The target was a DUF2867 domain-containing protein from Janthinobacterium, and the sequence modelled may be a single domain of it. The binder was a nanobody, a single antibody variable domain of 113 residues. The poses and the binding outcomes alike came from calculation, not from experiment, so whether any of these designs really binds remains unknown. Both chains were numbered sequentially from their first residue as shown, not by an antibody scheme.

The target sequence was: MQAITFKARKAGLPPQAAIAPLYQGSDLADAYVVALPNAQAASMDMESLANALFGSQPGWAQKLMVLRDAIVARFGIKTATELTQGGGGRVGIFRIYAVTADEIIVGEDDSHLDFRLSMLRSPHDGAHGSLTLASAVHCHNWLGRAYIMVIRPFHKLIVRHTLSRAARRGFS

The starting binder, which served as the first template, was: DVQLQASGGGSVQAGGSLRLSCVASQNINSFFSMGWYRQVPGSQRERVALISSEGTDYAGSVEGRFTISRDNAKNSIYLQMNNLKPEDSAVYYCRASTPLFYWGQGTQVTVSS

A model of the two together, with the target as the first chain:
């Protein structure tokens, strides 16, 4: 029997996401999808689901966040430490912008770029549905664009790993 | 959908003052932030000022000369620009942060020496 692996894969940008108007004109827009592993993940509230996704990271992911912070500090973009000290509703380093029954929107507004992430749950793919993480980034200047160029491979790695890990752990 | 209408641009001599206004179509209390950005044709867009529940923030080049303010009753933000310099000449854009981003149409500020 082949082991079931919940491996995140690249997906098309979901047109039903609340951030869909941001896809056009963005400097980075992509989506990744993973099958939901159980009925609990299919029905839990979106803030709990997002906390399961972003709440804890393995040691190697933490080291990538340290590297990311070193890079963003040179561009004047807020570090993870600065973001977690900002107050207001947050999931990990991300500010919460909206929560519905099946979608949570997080992100940040910065001097060089603005971004939004949509976690969108769908009931139709797989036994328990799926979770799509869509990202849209709008840069204000070339410094923001240079930052996106540098972090793009890290973004892909972190998003794919984070989704896959959360799904394998049952979003617990 | 949020609509933003910016106004108050114009021509002024160096050292003069202008006040920009931006009126939102919705109650701005629900916005996470609002701000002013500027762009000279062929150059990069620069955030000039931001106002949110956490306070205000300014670009270093305008600090001490520009003041952003908010009037929740009028669903408006303002940018008071004092001691204007020729390098302040740009198209100024109002922006609102919600779950999305909304931009107003620009208003031209021209500062002659």
């Amino acid at each position: 029997m082949q082991a079931i692996t919940f491996k995140a894969r690249k997906a098309g940008l979901p047109p039903q996401a609340a951030i869909a108007p941001l896809y056009q004109g963005s400097d980075l827009a992509d989506a990744y999808v993973v099958a939901l592993p159980n009925a609990q993940a299919a029905s839990m509230d979106m803030e709990s689901l997002a906390n399961a996704l972003f709440g804890s990271q393995p040691g190697w992911a933490q080291k990538l966040m340290v590297l990311r912070d070193a890079i963003v500090a040179r561009f004047g973009i807020k570090t993870a430490t600065e973001l977690t000290q900002g107050g207001g509703g947050r999931v990990g380093i991300f500010r919460i912008y909206a929560v519905t029954a099946d979608e949570i929107i997080v992100g940040e507004d910065d001097s060089h770029l603005d971004f939004r992430l949509s976690m969108l749950r769908s009931p139709h793919d797989g036994a328990h549905g799926s979770l799509t993480l869509a990202s849209a980034v709008h840069c204000h200047n070339w410094l923001g664009r240079a930052y996106i160029m540098v972090i793009r491979p890290f973004h892909k790695l972190i998003v794919r790993h984070t989704l896959s890990r959360a799904a394998r752990r049952g979003f617990s | 959908d949020v609509q933003l209408q910016a106004s108050g641009g114009g021509s002024v001599q160096a050292g003069g003052s202008l006040r920009l206004s931006c009126v939102a179509s919705q109650n701005i209390n629900s916005f996470f932030s609002m701000g002013w950005y500027r762009q000279v044709p062929g150059s990069q867009r620069e955030r000039v000022a931001l106002i949110s529940s956490e306070g205000t923030d300014y670009a270093g080049s305008v600090e001490g000369r520009f003041t952003i303010s908010r009037d929740n009753a009028k669903n408006s933000i303002y940018l008071q620009m004092n001691n204007l310099k020729p390098e302040d000449s740009a198209v100024y854009y109002c922006r609102a942060s919600t779950p999305l981003f909304y931009w107003g149409q620009g208003t031209q500020v021209t500062v002659s020496s």

The modelled site lay across several strands of the target, bordered by a helix and loops. Its strand surface offered Tyr97 and Ala98 beside charged residues of both signs, notably Asp109, Asp114 and Arg116. To one side lay a greasy patch formed by Ile19, Pro21 and Leu22, and to the other a polar edge around His140, Asn141 and Trp142. In the starting pose, the third hypervariable loop (CDR3) of the binder did most of the work. Its Arg95 formed salt bridges with target Asp109 and Asp114, its Leu100 sat against the greasy patch, and its Phe101 lay among Leu22, Asp114, Phe115, Arg116 and His138. Both chains have an arginine at position 95, so the owner is stated wherever either is mentioned.

The first candidate carried three mutations, Phe32→Glu in CDR1, Ser52→Asn in CDR2 and Thr98→Gly in CDR3, and the set was predicted to be favorable for binding. It became the new template. Phe32 had rested on target Tyr97, whereas Glu32 formed a salt bridge with target Arg95, although it also sat near the like-charged Asp109. Neither residue at position 52 made a steady contact, and position 98 kept its backbone hydrogen bond to Arg116. The pose also shifted, with binder Gln44 leaving Asn141 and Trp142 for Arg145. The new charge pairing may have contributed to the gain, but the three mutations were not separated.

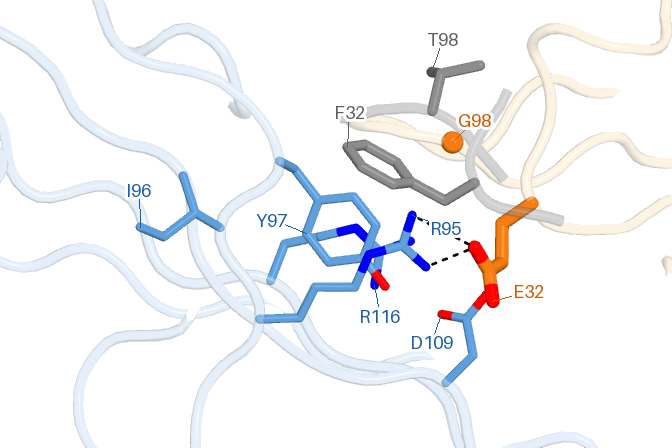
Close-up of Phe32→Glu and Thr98→Gly near target residues Arg95, Tyr97, Asp109 and Arg116, with the old side chains in gray, the new ones in orange and the target's residues in blue. The close-ups each come from a single predicted structure, whose polar contacts are dashed; the description keeps to bonds found in a majority of the models.

Introduced into the binder, Ser33→Trp in CDR1 and Arg95→Tyr in CDR3 gave an affinity that was predicted to be severely compromised, and the template was retained. Ser33 had made only a slight contact with target Asp109, while binder Arg95 had held a salt bridge with Asp114. The model gave no dependable placement for the replacements, so their new contacts could not be read. Tyrosine carries no positive charge to pair with Asp114, which may account for part of the loss.

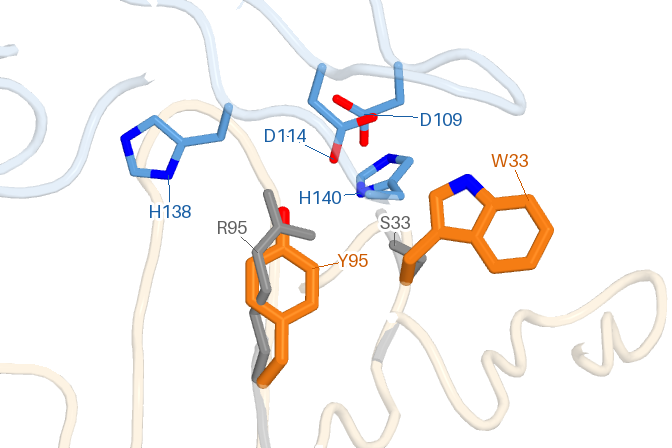
Close-up of Ser33→Trp and Arg95→Tyr, laid onto the earlier pose, with target residues Asp109, Asp114, His138 and His140.

Relative to the template, the candidate with Pro99→Ile, Leu100→Ala and Phe101→Ile, three neighbors in CDR3, was predicted to bind far worse, and it was not carried forward. Pro99 had offered a backbone hydrogen bond to Arg116, Leu100 had sat against Ile19 and Leu22, and Phe101 had lain against Leu22, Asp114, Arg116 and His138. No trustworthy pose was obtained for the altered loop. Alanine is much smaller than leucine and would probably have covered less of the greasy patch, though any of the three changes could have been responsible.

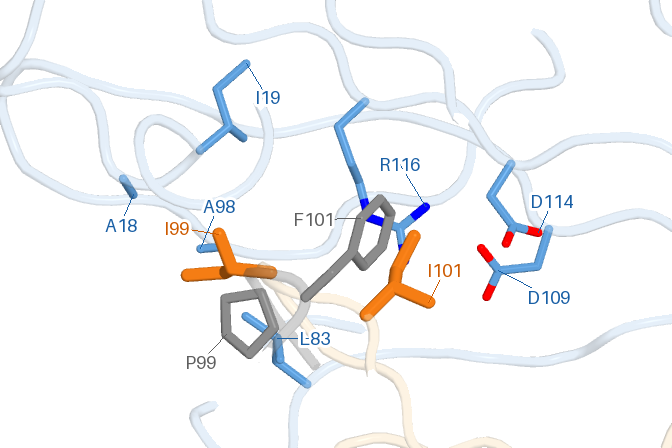
Close-up of Pro99→Ile and Phe101→Ile near target residues Ala18, Ile19, Ala98, Asp114 and Arg116.

The combination of Glu32→Tyr, Gly98→Ile and Leu100→Glu was predicted to be strongly unfavorable for binding, leaving the template in place. Glu32 had formed the salt bridge with target Arg95, Gly98 had supplied a backbone hydrogen bond to Arg116, and Leu100 had contacted Ile19 and Leu22. The new arrangement could not be modelled reliably. A plausible contributor was the charge brought by Glu100, which is poorly suited to a nonpolar surface, but the mutations were tested only together.

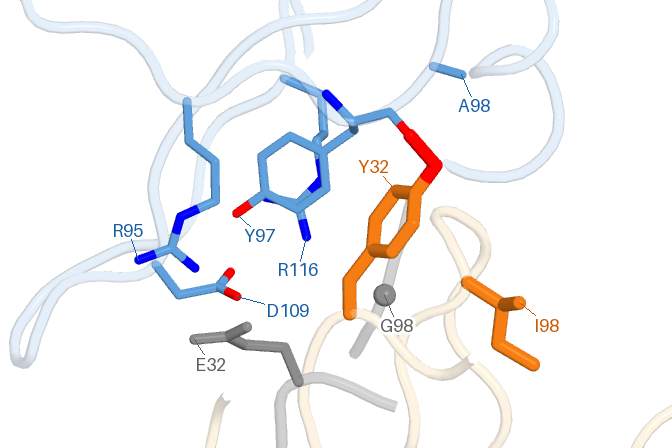
Close-up of Glu32→Tyr and Gly98→Ile near target residues Arg95, Tyr97, Ala98, Asp109 and Arg116.

Introduced into the binder, Arg95→His and Pro99→Val, both in CDR3, gave an affinity that was predicted to be compromised, though not drastically. The template stood. The salt bridge between binder Arg95 and Asp114 gave way to a hydrogen bond from His95 to the same aspartate. Val99 kept the backbone hydrogen bond to Arg116 and gained contacts with Ala18, Tyr97 and Ile105. The pose moved as well, returning Gln44 to Asn141 and Trp142. Histidine is often uncharged near neutral pH, so a weaker attraction to Asp114 may have outweighed the added contacts of valine.

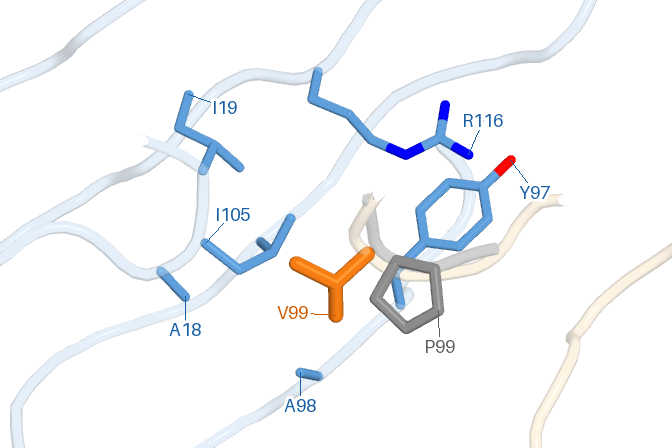
Close-up of Pro99→Val near target residues Ala18, Tyr97, Ala98, Ile105 and Arg116.

Relative to the template, the candidate bearing Arg95→Ser, Gly98→Gln and Phe101→Gln, again all in CDR3, was predicted to bind far worse, and the template did not change. The residues replaced had provided the salt bridge to Asp114, the backbone hydrogen bond to Arg116, and the aromatic contact with Leu22, Asp114, Arg116 and His138. The model did not settle on a credible pose for their successors. Both the positive charge at position 95 and the aromatic ring at position 101 were gone, and either loss could have been costly.

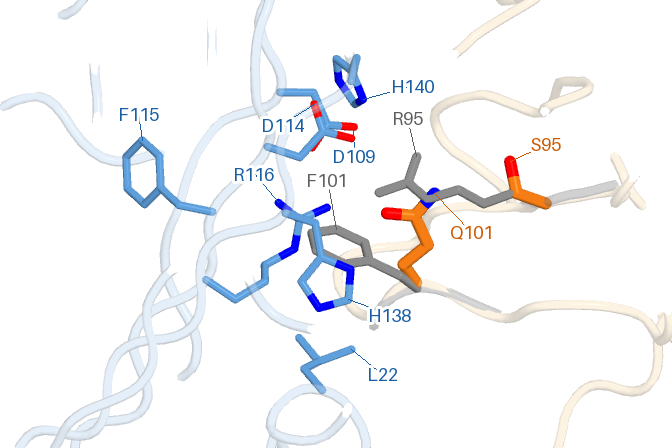
Close-up of Arg95→Ser and Phe101→Gln, laid onto the earlier pose, with target residues Leu22, Asp109, Asp114, Arg116 and His138.

The next combination, Ser97→Asn, Pro99→Ala and Phe101→Ile, was predicted to be highly unfavorable for binding and was set aside. Ser97 had hydrogen-bonded to Asp109 and Arg116, Pro99 had contributed its backbone hydrogen bond to Arg116, and Phe101 had made its broad contact around Leu22 and His138. The contacts of the new residues could not be established with confidence. Isoleucine is greasy but lacks the flat aromatic ring of phenylalanine, which may have mattered here, although the shared blame cannot be divided.

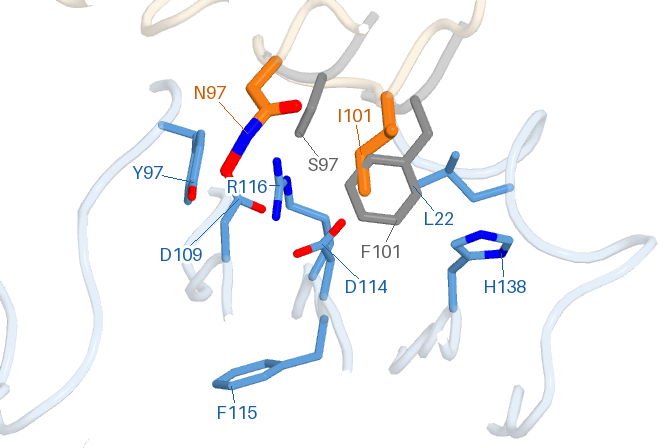
Close-up of Ser97→Asn and Phe101→Ile near target residues Leu22, Asp109, Asp114, Arg116 and His138.

Introduced into the binder, Pro99→Tyr and Leu100→Glu gave an affinity that was predicted to be severely compromised, so the template was kept. Pro99 had made a backbone hydrogen bond to Arg116, and Leu100 had covered Ile19 and Leu22. No firm pose emerged for either new side chain. As before, a charged glutamate was probably a poor partner for the nonpolar patch, while the separate effect of Tyr99 remained unknown.

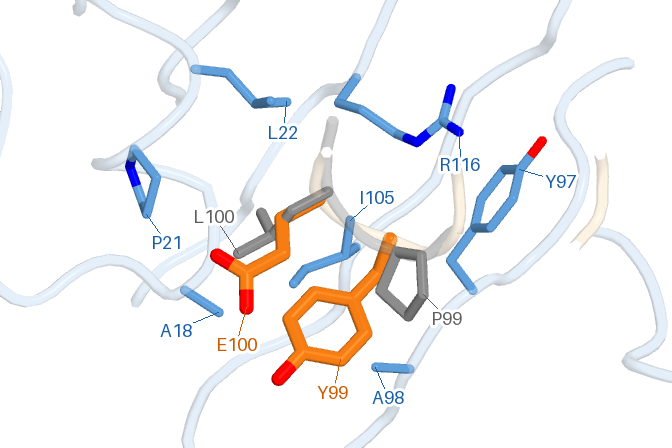
Close-up of Pro99→Tyr and Leu100→Glu near target residues Ala18, Pro21, Leu22, Tyr97, Ile105 and Arg116.

Relative to the template, the candidate with Glu54→Asp in CDR2 and Ser97→Gly in CDR3 was predicted to bind better, and it became the new template. Glu54 had made no steady contact. Asp54 rested on Gly86 and Gly87, hydrogen-bonded to the backbone of Gly87, and formed salt bridges with target Arg90 and Arg95. In exchange, the hydrogen bonds of Ser97 to Asp109 and Arg116 disappeared, leaving Gly97 with only light contacts. The pose shifted, and Ser33 and Arg47 of the binder gained hydrogen bonds to Asp109, the latter to its backbone. The new ionic contacts of Asp54 plausibly helped, but its share was not isolated from that of Gly97.

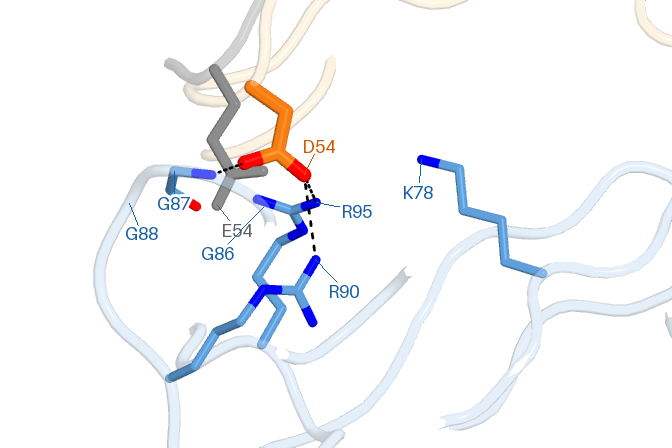
Close-up of Glu54→Asp, with the old binder laid onto the new pose, near target residues Gly86, Gly87, Arg90 and Arg95.

The pairing of Leu50→Pro and Ser53→Gly, both in CDR2, was predicted to be strongly unfavorable for binding, and the template was unchanged. Leu50 had touched Asp109 only lightly, and Pro50 made no steady contact. Ser53 had hydrogen-bonded to target Arg95, a contact that Gly53 did not replace. Glu32 also lost its salt bridge with Arg95, and Asp54 lost its contact with Gly86. Glycine has no side chain with which to make a polar contact, which may explain part of the loss at position 53.

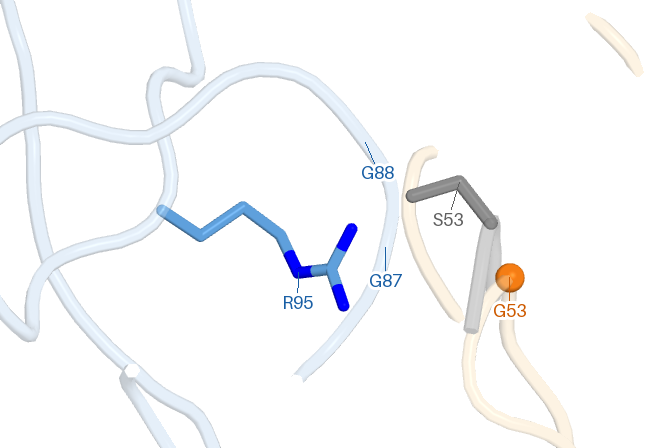
Close-up of Ser53→Gly near target residues Gly87, Gly88 and Arg95.

Introduced into the binder, Glu32→Tyr, Ser33→Glu and Asp54→Ser gave an affinity that was predicted to be severely compromised. The template remained in use. Tyr32 still lay against target Arg95 and Tyr97 but could not form the salt bridge of Glu32. Glu33 gained a salt bridge with Arg95 while sitting close to the like-charged Asp109. Ser54 barely reached Gly87, having lost the ionic contacts of Asp54 with Arg90 and Arg95. The simplest inference is that one new charge pair did not compensate for those removed.

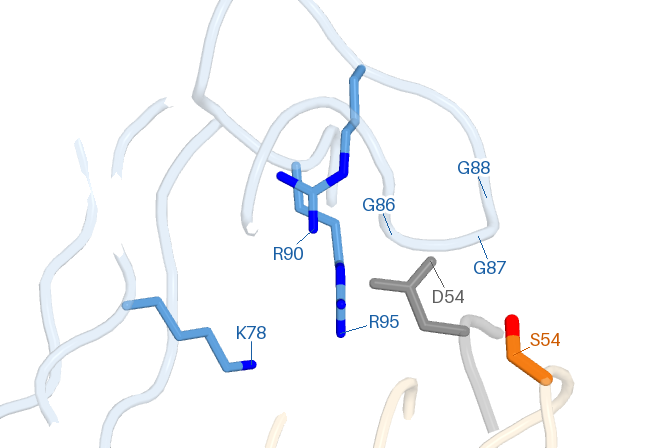
Close-up of Asp54→Ser near target residues Gly86, Gly87, Arg90 and Arg95.

Relative to the template, the candidate with Leu50→Phe, Ser53→Gly and Leu100→Ser was predicted to bind far worse, and it was discarded. Phe50 made a fuller contact with Asp109 than Leu50 had, but Gly53 again lacked the hydrogen bond to target Arg95. Ser100 only grazed Pro21, Leu22 and Arg116, where Leu100 had sat firmly against Ile19, Pro21 and Leu22. Asp54 also lost its salt bridge with Arg90. Serine is smaller and more polar than leucine, so weaker cover of the greasy patch was a likely contributor.

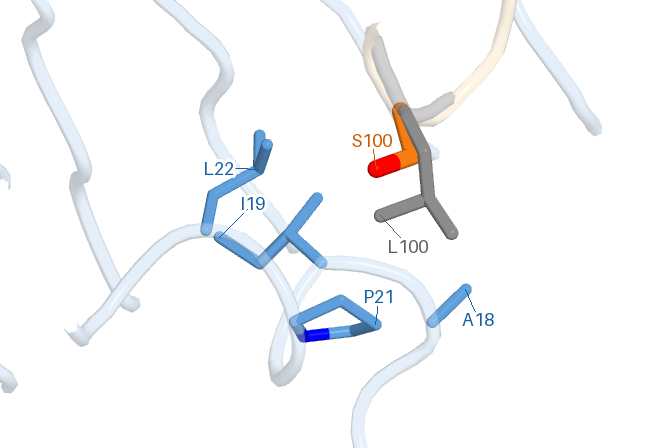
Close-up of Leu100→Ser near target residues Ala18, Ile19, Pro21 and Leu22.

The combination of Ser53→Thr, Gly97→Ser and Pro99→Tyr was predicted to be markedly unfavorable for binding, and the template was retained. Thr53 made no steady contact in place of the hydrogen bond from Ser53 to target Arg95. Ser97 recovered hydrogen bonds to Asp109 and Arg116, and Tyr99 lay on Tyr97 and Ala98, whereas Pro99 had rested on Ile105. The pose shifted, and Ser33 lost its hydrogen bond to Asp109. With contacts both won and lost, the interface did not clearly explain so large a predicted drop.

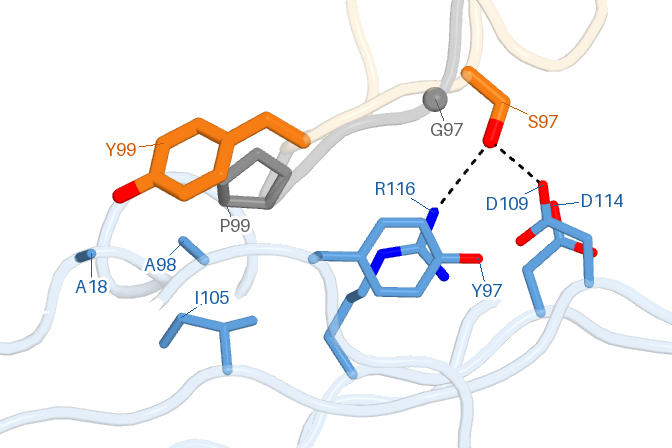
Close-up of Gly97→Ser and Pro99→Tyr near target residues Tyr97, Ala98, Ile105, Asp109 and Arg116.

Introduced into the binder, Glu32→Phe and Asn52→Thr gave an affinity that was predicted to be compromised, a plain rather than a large loss. The template held. Phe32 kept the contacts with target Arg95 and Tyr97 but not the salt bridge, and Thr52 lost the faint touch that Asn52 had made on Arg95. Hydrogen bonds from Arg47 to the backbone of Asp109 and from Ser53 to target Arg95 also vanished. Phenylalanine has no charge to pair with Arg95, which probably mattered, although position 52 had changed too.

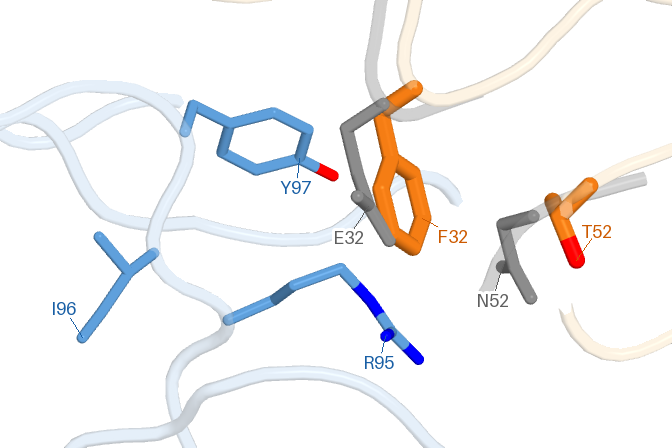
Close-up of Glu32→Phe and Asn52→Thr near target residues Arg95, Ile96 and Tyr97.

Relative to the template, the candidate with Gly98→Phe and Phe101→Trp in CDR3 was predicted to bind far worse, so the template stayed as it was. Phe98 gained contacts with Tyr97 and Ala98 but gave up the backbone hydrogen bond of Gly98 to Arg116, while the backbone of Pro99 acquired one to the same residue. Trp101 kept the surroundings of Phe101 and reached further, to Phe115, Ala136 and Val137. The contacts alone did not account for the result; the bulk of two larger side chains may have carried a cost that they do not show.

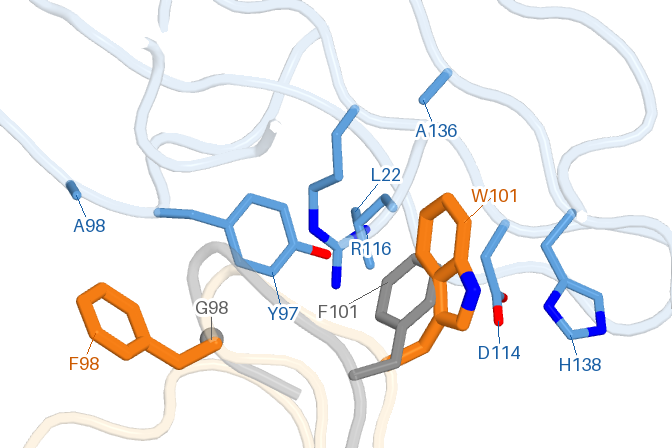
Close-up of Gly98→Phe and Phe101→Trp near target residues Tyr97, Ala98, Arg116, Ala136 and His138.

The best design overall was therefore the template established by Glu54→Asp and Ser97→Gly on top of Phe32→Glu, Ser52→Asn and Thr98→Gly. It was predicted to bind far better than the starting binder, with moderate confidence in its modelled interface. Its sequence was: DVQLQASGGGSVQAGGSLRLSCVASQNINSFESMGWYRQVPGSQRERVALINSDGTDYAGSVEGRFTISRDNAKNSIYLQMNNLKPEDSAVYYCRAGGPLFYWGQGTQVTVSS

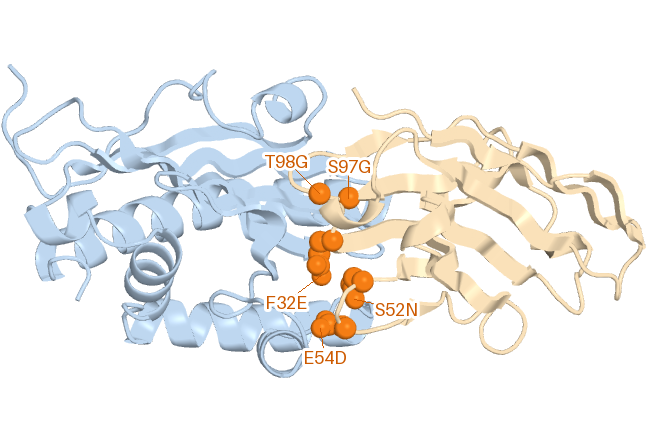
The whole complex of the final design, with the target in pale blue, the binder in pale orange and the side chains that differ from the starting binder shown as orange spheres.

Taken together, the predictions favored a binder that matched the charges of this site and kept its greasy contact compact. Toward target Arg95 and Arg90, they favored acidic side chains, Glu32 and Asp54, with Ser53 adding a hydrogen bond to Arg95; candidates with tyrosine or phenylalanine at position 32, or serine at position 54, all fared worse. Toward Asp109 and Asp114, they favored arginine at binder position 95 over tyrosine, histidine or serine. Against Ile19, Pro21 and Leu22, leucine at position 100 was preferred to alanine, serine or glutamate, and around Leu22 and His138, phenylalanine at position 101 was preferred to isoleucine, glutamine or tryptophan. Glycine was accepted at positions 97 and 98, and every bulkier replacement tried at position 98 accompanied a large predicted loss. Proline at position 99 also outlasted all its alternatives. Nearly all of these comparisons involved several mutations at once, so they indicate which residues to preserve more securely than how much each contributes. The patterns to avoid were uncharged residues where a salt bridge was available, polar or charged ones on the greasy patch, and added bulk in CDR3 on the strength of extra contacts alone.